# Designing a nanobody against GDSL esterase/lipase EXL3

The starting design is a nanobody (VHH) modelled against GDSL esterase/lipase EXL3 from Triticinae. All structures and outcomes here come from computation, and no affinity has been measured.

Target sequence: MLQTATSSTGQLELFLEYKERLRTLVGEEEMTRVISEGIYFTVMGANDLANNYFAIPLRRHQYDLPSYVKFLVSSAVNFTMKLNDMGAKKIAFIGIPPIGCCPSQRELGSRECEPMRNQAANLFNSEIEKEIHRLDAEQNVQGSKFIYLDIYYNLLDLIQRPGFYDFKEVTEGCCGSTVLNAAIFIKNHPACPNAYDYIFWDSFHPTEKAYNIVVDKLFQQNMQYLM

Starting nanobody: QVQLVESGGGLVQAGGSLRLSCAASGFTFSSHDMHWYRQAPGKEREWVAAIRFGDGSTHYADSVKGRFTISRDNAKNTVYLQMNSLKPEDTAVYYCNVRIYKRGRGLVDYWGQGTQVTVSS

Predicted structure:
Amino acid sequence: MLQTATSSTGQLELFLEYKERLRTLVGEEEMTRVISEGIYFTVMGANDLANNYFAIPLRRHQYDLPSYVKFLVSSAVNFTMKLNDMGAKKIAFIGIPPIGCCPSQRELGSRECEPMRNQAANLFNSEIEKEIHRLDAEQNVQGSKFIYLDIYYNLLDLIQRPGFYDFKEVTEGCCGSTVLNAAIFIKNHPACPNAYDYIFWDSFHPTEKAYNIVVDKLFQQNMQYLM
Amino acid sequence: QVQLVESGGGLVQAGGSLRLSCAASGFTFSSHDMHWYRQAPGKEREWVAAIRFGDGSTHYADSVKGRFTISRDNAKNTVYLQMNSLKPEDTAVYYCNVRIYKRGRGLVDYWGQGTQVTVSS
Repeated sequence: MLQTATSSTGQLELFLEYKERLRTLVGEEEMTRVISEGIYFTVMGANDLANNYFAIPLRRHQYDLPSYVKFLVSSAVNFTMKLNDMGAKKIAFIGIPPIGCCPSQRELGSRECEPMRNQAANLFNSEIEKEIHRLDAEQNVQGSKFIYLDIYYNLLDLIQRPGFYDFKEVTEGCCGSTVLNAAIFIKNHPACPNAYDYIFWDSFHPTEKAYNIVVDKLFQQNMQYLM
Repeated sequence: QVQLVESGGGLVQAGGSLRLSCAASGFTFSSHDMHWYRQAPGKEREWVAAIRFGDGSTHYADSVKGRFTISRDNAKNTVYLQMNSLKPEDTAVYYCNVRIYKRGRGLVDYWGQGTQVTVSS
């Protein structure tokens, strides 16, 4: 496993530590106000599909794809609900990007987006979107707001129409296209002088430019629901 | 329903100008990028220009840069393409395009019926 991540339980523990430090600085009442007025962005699922399900056959032997997606969605919903129970009132769930279009996940020969990974992302996104909307409907009377942010199609738009956004390179990462390149060369990474031309920084992550464009689209599309 | 209606095409002499309009309805115009494409006989449809929502930044294909200007009027739900210094190779049907997120379907492209631009030598 080349993936490292703080578990969902570990992330909730960090949030509790943050709340306690805030309470010590500003008192209980002000801490509660700050936590409830903040907007919380959650990102879950992409690494689990790319690195755990598709990259290593063990997961595919343990689960069919719908069952694995259901497990991931259930975990994400549980995390989202716990975050809300802890005082977060405005929660935005960011869906999974088109992971089959990441440099490390593309078809080897053709370099086309790999369709099974994108289908898995779409299945997760469809299920989590339903759950986020359900939570929003159920918790709205309590003053909570839950929104779903569709990074999948907004990033895919850059990939499909790169000239519109002044990108020249879609299929390869500026700093390498394989997971091994990212893992081995991080400390001694050569300068990536043309990052502005690339959608992807490395084998898996968008460049700052690509990210800013997608964030602008998501914000404009969804800002009214968080106000 | 989503509708895009292009207008303003016609016959013009080389070096002339035309202004295309695309009237949009059925979606929140101010929150969507708008595009112009064109298709010459026997060729594939090609991208010409785009204007983003939000910052309103504009982008052009190399073949039209400096000659064409895309603009939008959010109050009128209309996107424009000002075409100057027209060349015979600009002869094509010009299409307005919007890509809209539809829950359950993803990004869906909508096209107008197009407006013919003919540039005579």

Residues are numbered sequentially along each chain, without an antibody numbering scheme.

The binder's His35, Tyr37, Trp47 and His59 gather around the target's Phe164. Binder Asp33 pairs with target Lys217, which binder Phe53 also touches. CDR3 reaches the target's helical residues His133, Tyr153 and Asp157 and its loop residues Asp150 and Arg161.

Each variant makes substitutions in the binder and is compared with the baseline, the best design so far.

## Variant 1

What do R99K and L107Y do in CDR3?

Prediction: The variant is predicted to bind worse, and the baseline stays. Arg99 forms a salt bridge with the target's Asp157 and a hydrogen bond to its Gln160, while Leu107 rests against target Tyr153 and Asp157. The variant has no reliable pose. Lysine may not reproduce arginine's spread of hydrogen bonds, or tyrosine may be too bulky.

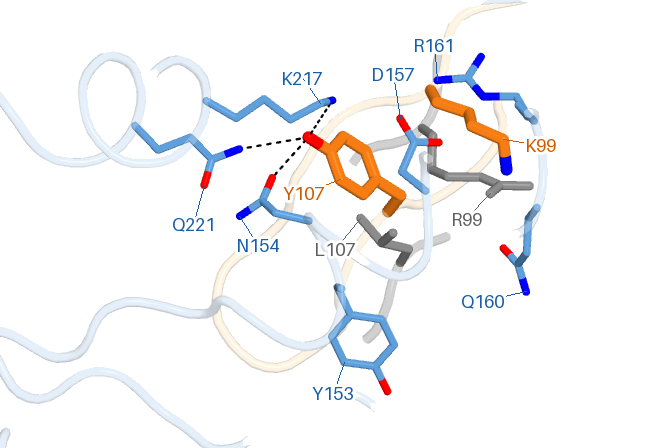
R99K and L107Y near target Tyr153, Asp157, Gln160 and Arg161, with old side chains gray, new ones orange and target residues blue. Only one of the repeated predictions is pictured each time, with dashes for its possible hydrogen bonds; some don't hold up in repeat predictions, and the text doesn't count them.

## Variant 2

How does H35Y in CDR1 fare alongside R103A in CDR3?

Prediction: The pair underperforms in silico and is dropped. His35 lies against the target's Phe164, and Arg103 hydrogen-bonds to the target's His133. Tyrosine needs more room and alanine cannot make that side-chain bond, but with the new placement uncertain, neither can be singled out.

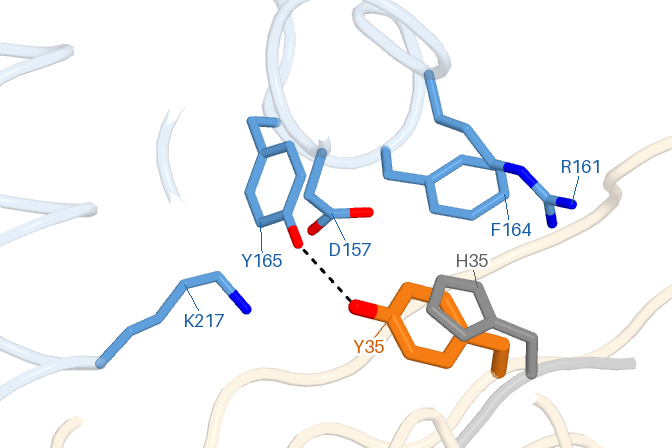
H35Y with target Arg161, Phe164 and Tyr165.

## Variant 3

What follows from D33G in CDR1?

Prediction: Predicted binding is greatly reduced, so Asp33 stays. Its carboxylate hydrogen-bonds to the target's Tyr165 and pairs with target Lys217. Glycine can do neither and may also loosen the loop, which could explain why no convincing pose emerges.

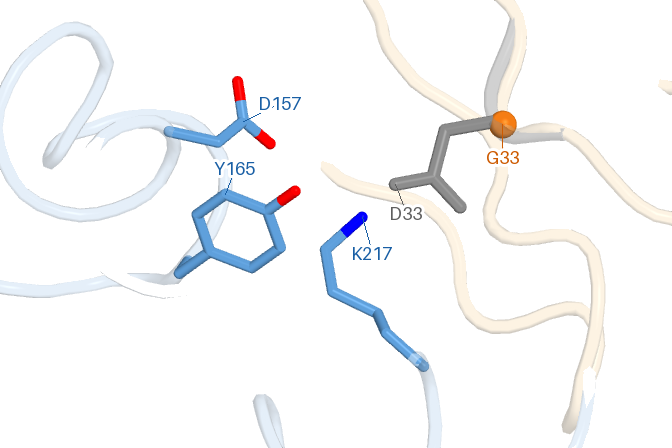
D33G, laid onto the baseline pose, near target Asp157, Tyr165 and Lys217.

## Variant 4

What is the effect of Y101R in CDR3?

Prediction: The substitution is predicted to be neutral and is not kept. Tyr101 leans on the target's Asp150. Arginine preserves that contact and adds salt bridges to target Glu129 and Asp150, while binder Arg52 gains contact with target Phe164. The cost of taking charged groups out of water may cancel the benefit of pairing them.

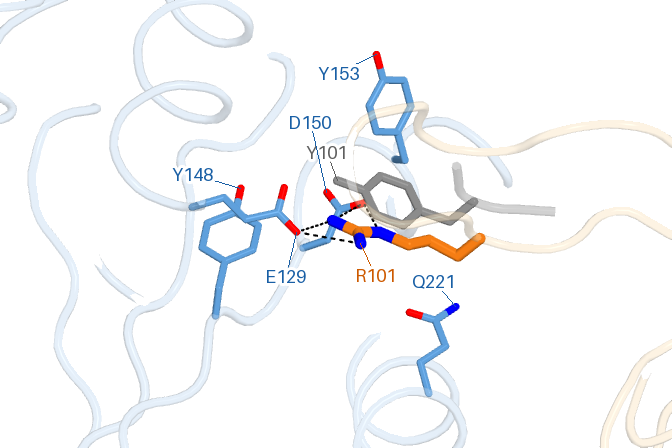
Y101R with target Glu129, Asp150 and Tyr153.

## Variant 5

What happens with D33S in CDR1 and Y101F in CDR3?

Prediction: The variant is predicted to bind much worse and is set aside. It cannot be placed with confidence. Serine lacks the charge that pairs Asp33 with the target's Lys217, and phenylalanine removes the hydroxyl from the ring beside target Asp150. Given the D33G result, position 33 is the likelier cause, though Y101F is not tested alone.

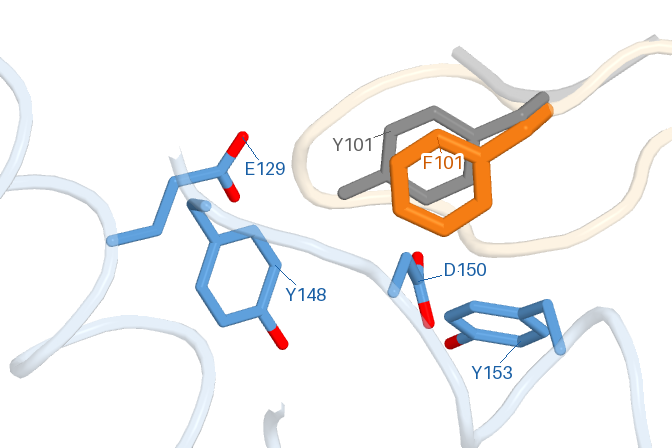
Y101F, laid onto the baseline pose, near target Glu129, Asp150 and Tyr153.

## Variant 6

How does the design respond to G54D in CDR2?

Prediction: This substitution is expected to enhance affinity greatly, and the variant becomes the baseline. Neither glycine nor aspartate makes a lasting target contact here, so local contacts do not explain the gain.

Elsewhere, binder Arg52 gains contact with target Phe164, and the backbone of binder Gly104 hydrogen-bonds to target Glu129. Both Asp33 and Phe53 lose hold of the target's Lys217, so that salt bridge is dispensable in this pose. Aspartate, being less flexible than glycine, may favor a loop shape that reseats the nanobody.

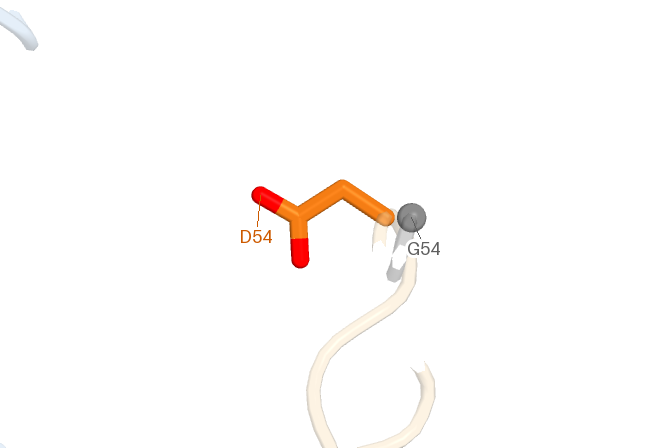
G54D, with the old binder laid onto the new pose and no target residue close enough to draw.

## Variant 7

What comes of F53K in CDR2 with R105S in CDR3?

Prediction: Predicted binding is improved, and both substitutions join G54D in the baseline. Phe53 has no persistent contact by now, whereas lysine grazes the target's Gln220. Serine, like the arginine before it, only brushes target Tyr153. Binder Arg52 gains a hydrogen bond to the backbone of target Phe164. Lysine may suit a water-exposed position better than phenylalanine, but credit cannot be divided between the substitutions.

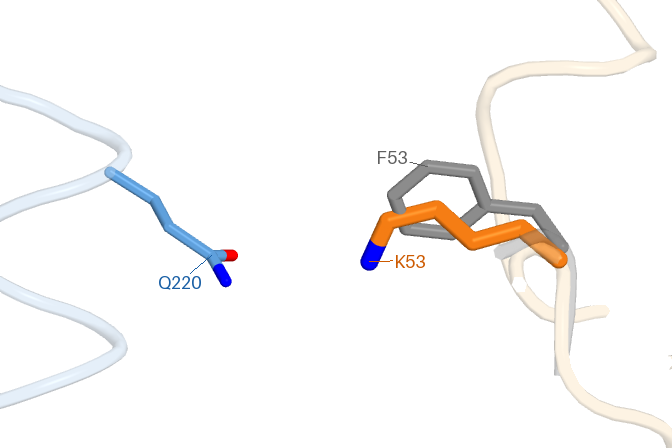
F53K beside target Gln220.

## Variant 8

What does G104D do in CDR3?

Prediction: It is predicted to be deleterious, and glycine is retained. The backbone hydrogen bond from Gly104 to the target's Glu129 disappears, and the aspartate sits close to that same acidic residue. Repulsion between the carboxylates is a plausible cause, perhaps along with lost backbone freedom.

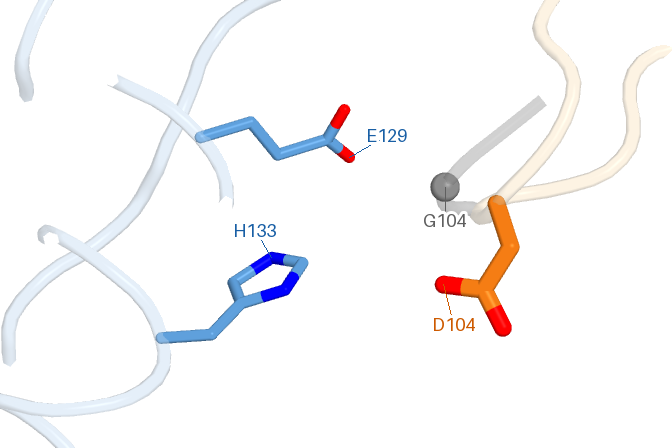
G104D near target Glu129 and His133.

## Variant 9

How do R99S and G104V fare together in CDR3?

Prediction: They underperform badly in silico and are discarded. No dependable pose is found. Serine is too short to replace Arg99's bonds to the target's Asp157 and Gln160, and branched valine may distort the backbone that meets target Glu129.

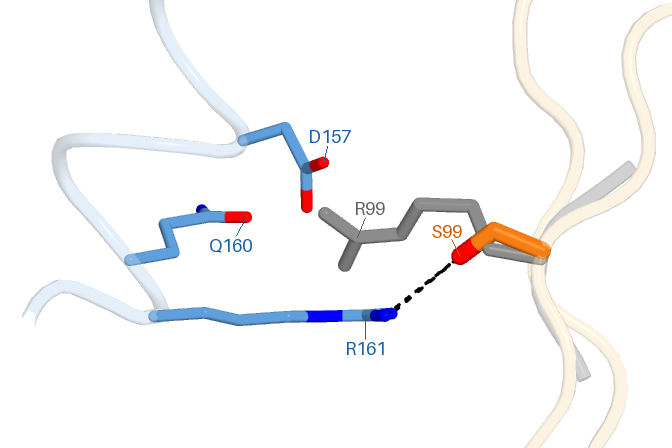
R99S with target Asp157, Gln160 and Arg161.

## Variant 10

What results from R52V in CDR2 and L107E in CDR3?

Prediction: The pair is expected to reduce affinity sharply, leaving the baseline in place. Arg52 touches the target's Phe164 and bonds to its backbone, while Leu107 nestles against target Tyr153, Asn154 and Asp157. The new pose is unresolved, but valine has no side-chain donor, and glutamate could put negative charge beside Asp157. Either might account for the loss.

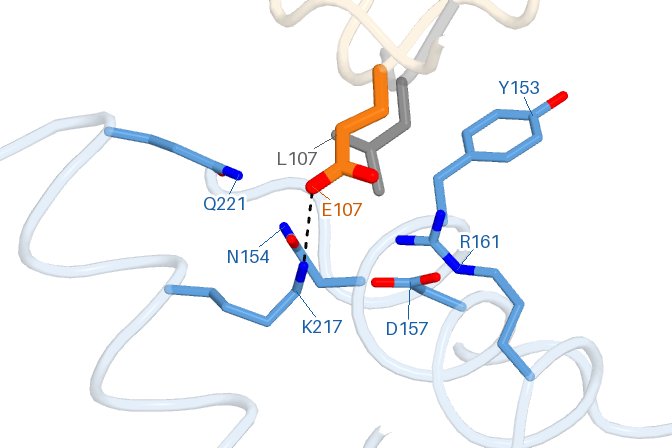
L107E with target Tyr153, Asn154 and Asp157.

## Variant 11

What is the effect of H35L in CDR1 with R103L in CDR3?

Prediction: Predicted binding is much reduced, and neither is kept. In this baseline, His35 hydrogen-bonds to the target's Arg161 and touches its Phe164. Arg103 bonds to target His133 and lies against target Tyr225. Leucine's side chain can make neither hydrogen bond, which may be why the model finds no secure placement.

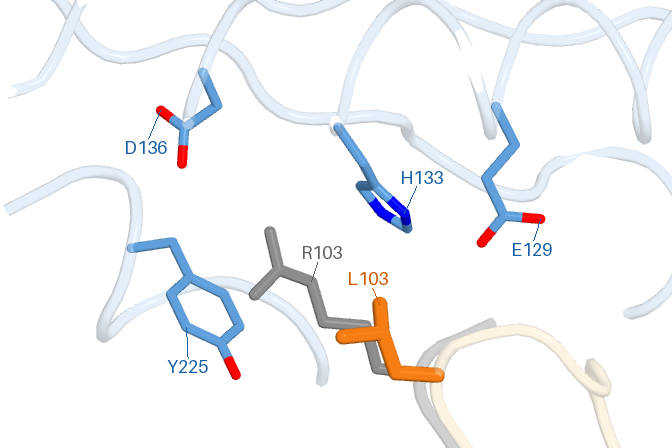
R103L near target His133 and Tyr225.

## Variant 12

What happens when H35L in CDR1 accompanies G106Y in CDR3?

Prediction: The variant is predicted to bind far worse and is not carried forward. Its pose is uncertain. Leucine again removes the imidazole that bonds to the target's Arg161. Gly106 only skims target Asp150 and Tyr153, yet a tyrosine ring could crowd them. The recurrence of H35L casts suspicion on it without isolating it.

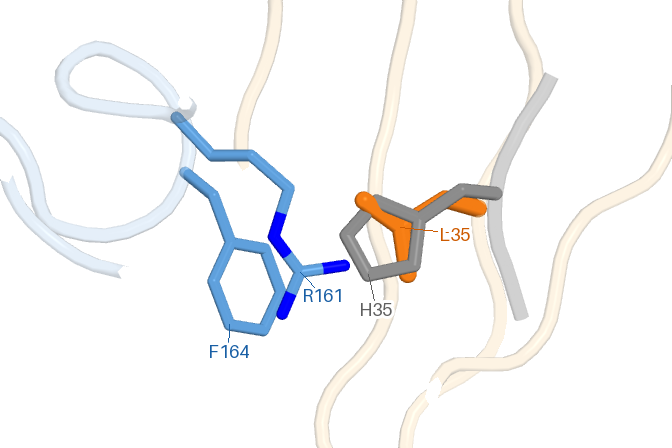
H35L with target Arg161 and Phe164.

## Variant 13

What follows from S57A in CDR2 and S105E in CDR3?

Prediction: Predicted binding is essentially unchanged, so the baseline stands. Position 57 makes no regular target contact with either side chain, and glutamate at 105 just brushes the target's Tyr153, as serine does. Both positions appear peripheral enough to tolerate these changes.

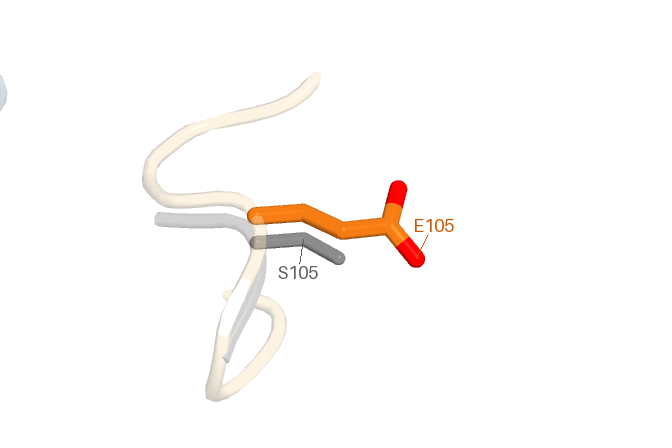
S105E, with no target residue close enough to draw.

## Variant 14

How does R99S fare with G104A, both in CDR3?

Prediction: The pair is predicted to be strongly deleterious and is dropped. No trustworthy pose results. Alanine is a milder change than valine at the backbone facing the target's Glu129, which points toward the loss of Arg99's bonds to target Asp157 and Gln160. However, position 104 may tolerate no side chain at all.

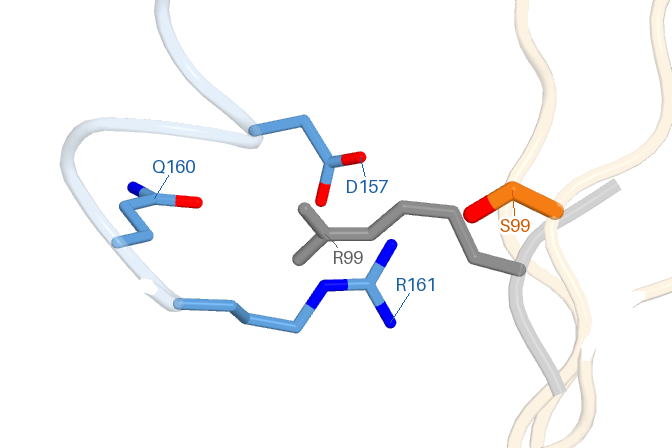
R99S near target Asp157, Gln160 and Arg161.

## The final design

The best design overall is variant 7, carrying F53K, G54D and R105S. It is predicted to bind far better than the start, with moderate confidence in the modelled interface.

Final nanobody: QVQLVESGGGLVQAGGSLRLSCAASGFTFSSHDMHWYRQAPGKEREWVAAIRKDDGSTHYADSVKGRFTISRDNAKNTVYLQMNSLKPEDTAVYYCNVRIYKRGSGLVDYWGQGTQVTVSS

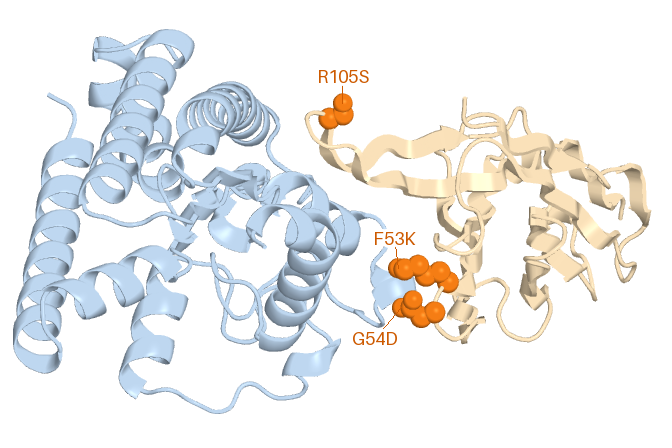
The final complex, with the target pale blue, the binder pale orange and side chains that differ from the start as orange spheres.

## What this target wants

The predictions favor enclosing the target's Phe164 with binder Asp33, His35, Trp47, Ala50, Arg52 and His59, with Arg52 and His59 also hydrogen-bonding to its backbone. Polar His35 and Asn97 bond to target Arg161.

In CDR3, they favor long, hydrogen-bonding arginines at 99, facing target Asp157 and Gln160, and at 103, facing target His133. Glycine suits 104, beside target Glu129, and nonpolar leucine suits 107, against target Tyr153. Support for His35, Arg52, Arg99, Arg103 and Leu107 comes from contacts and paired substitutions, so their individual importance is inferred.

At the margins, the predictions favor aspartate at 54, and lysine at 53 together with serine at 105, while 57, 101 and 105 tolerate some variation. They argue against glycine at 33 in the starting pose, negative charge at 104 and probably 107, and removing the polar side chains that carry the interface.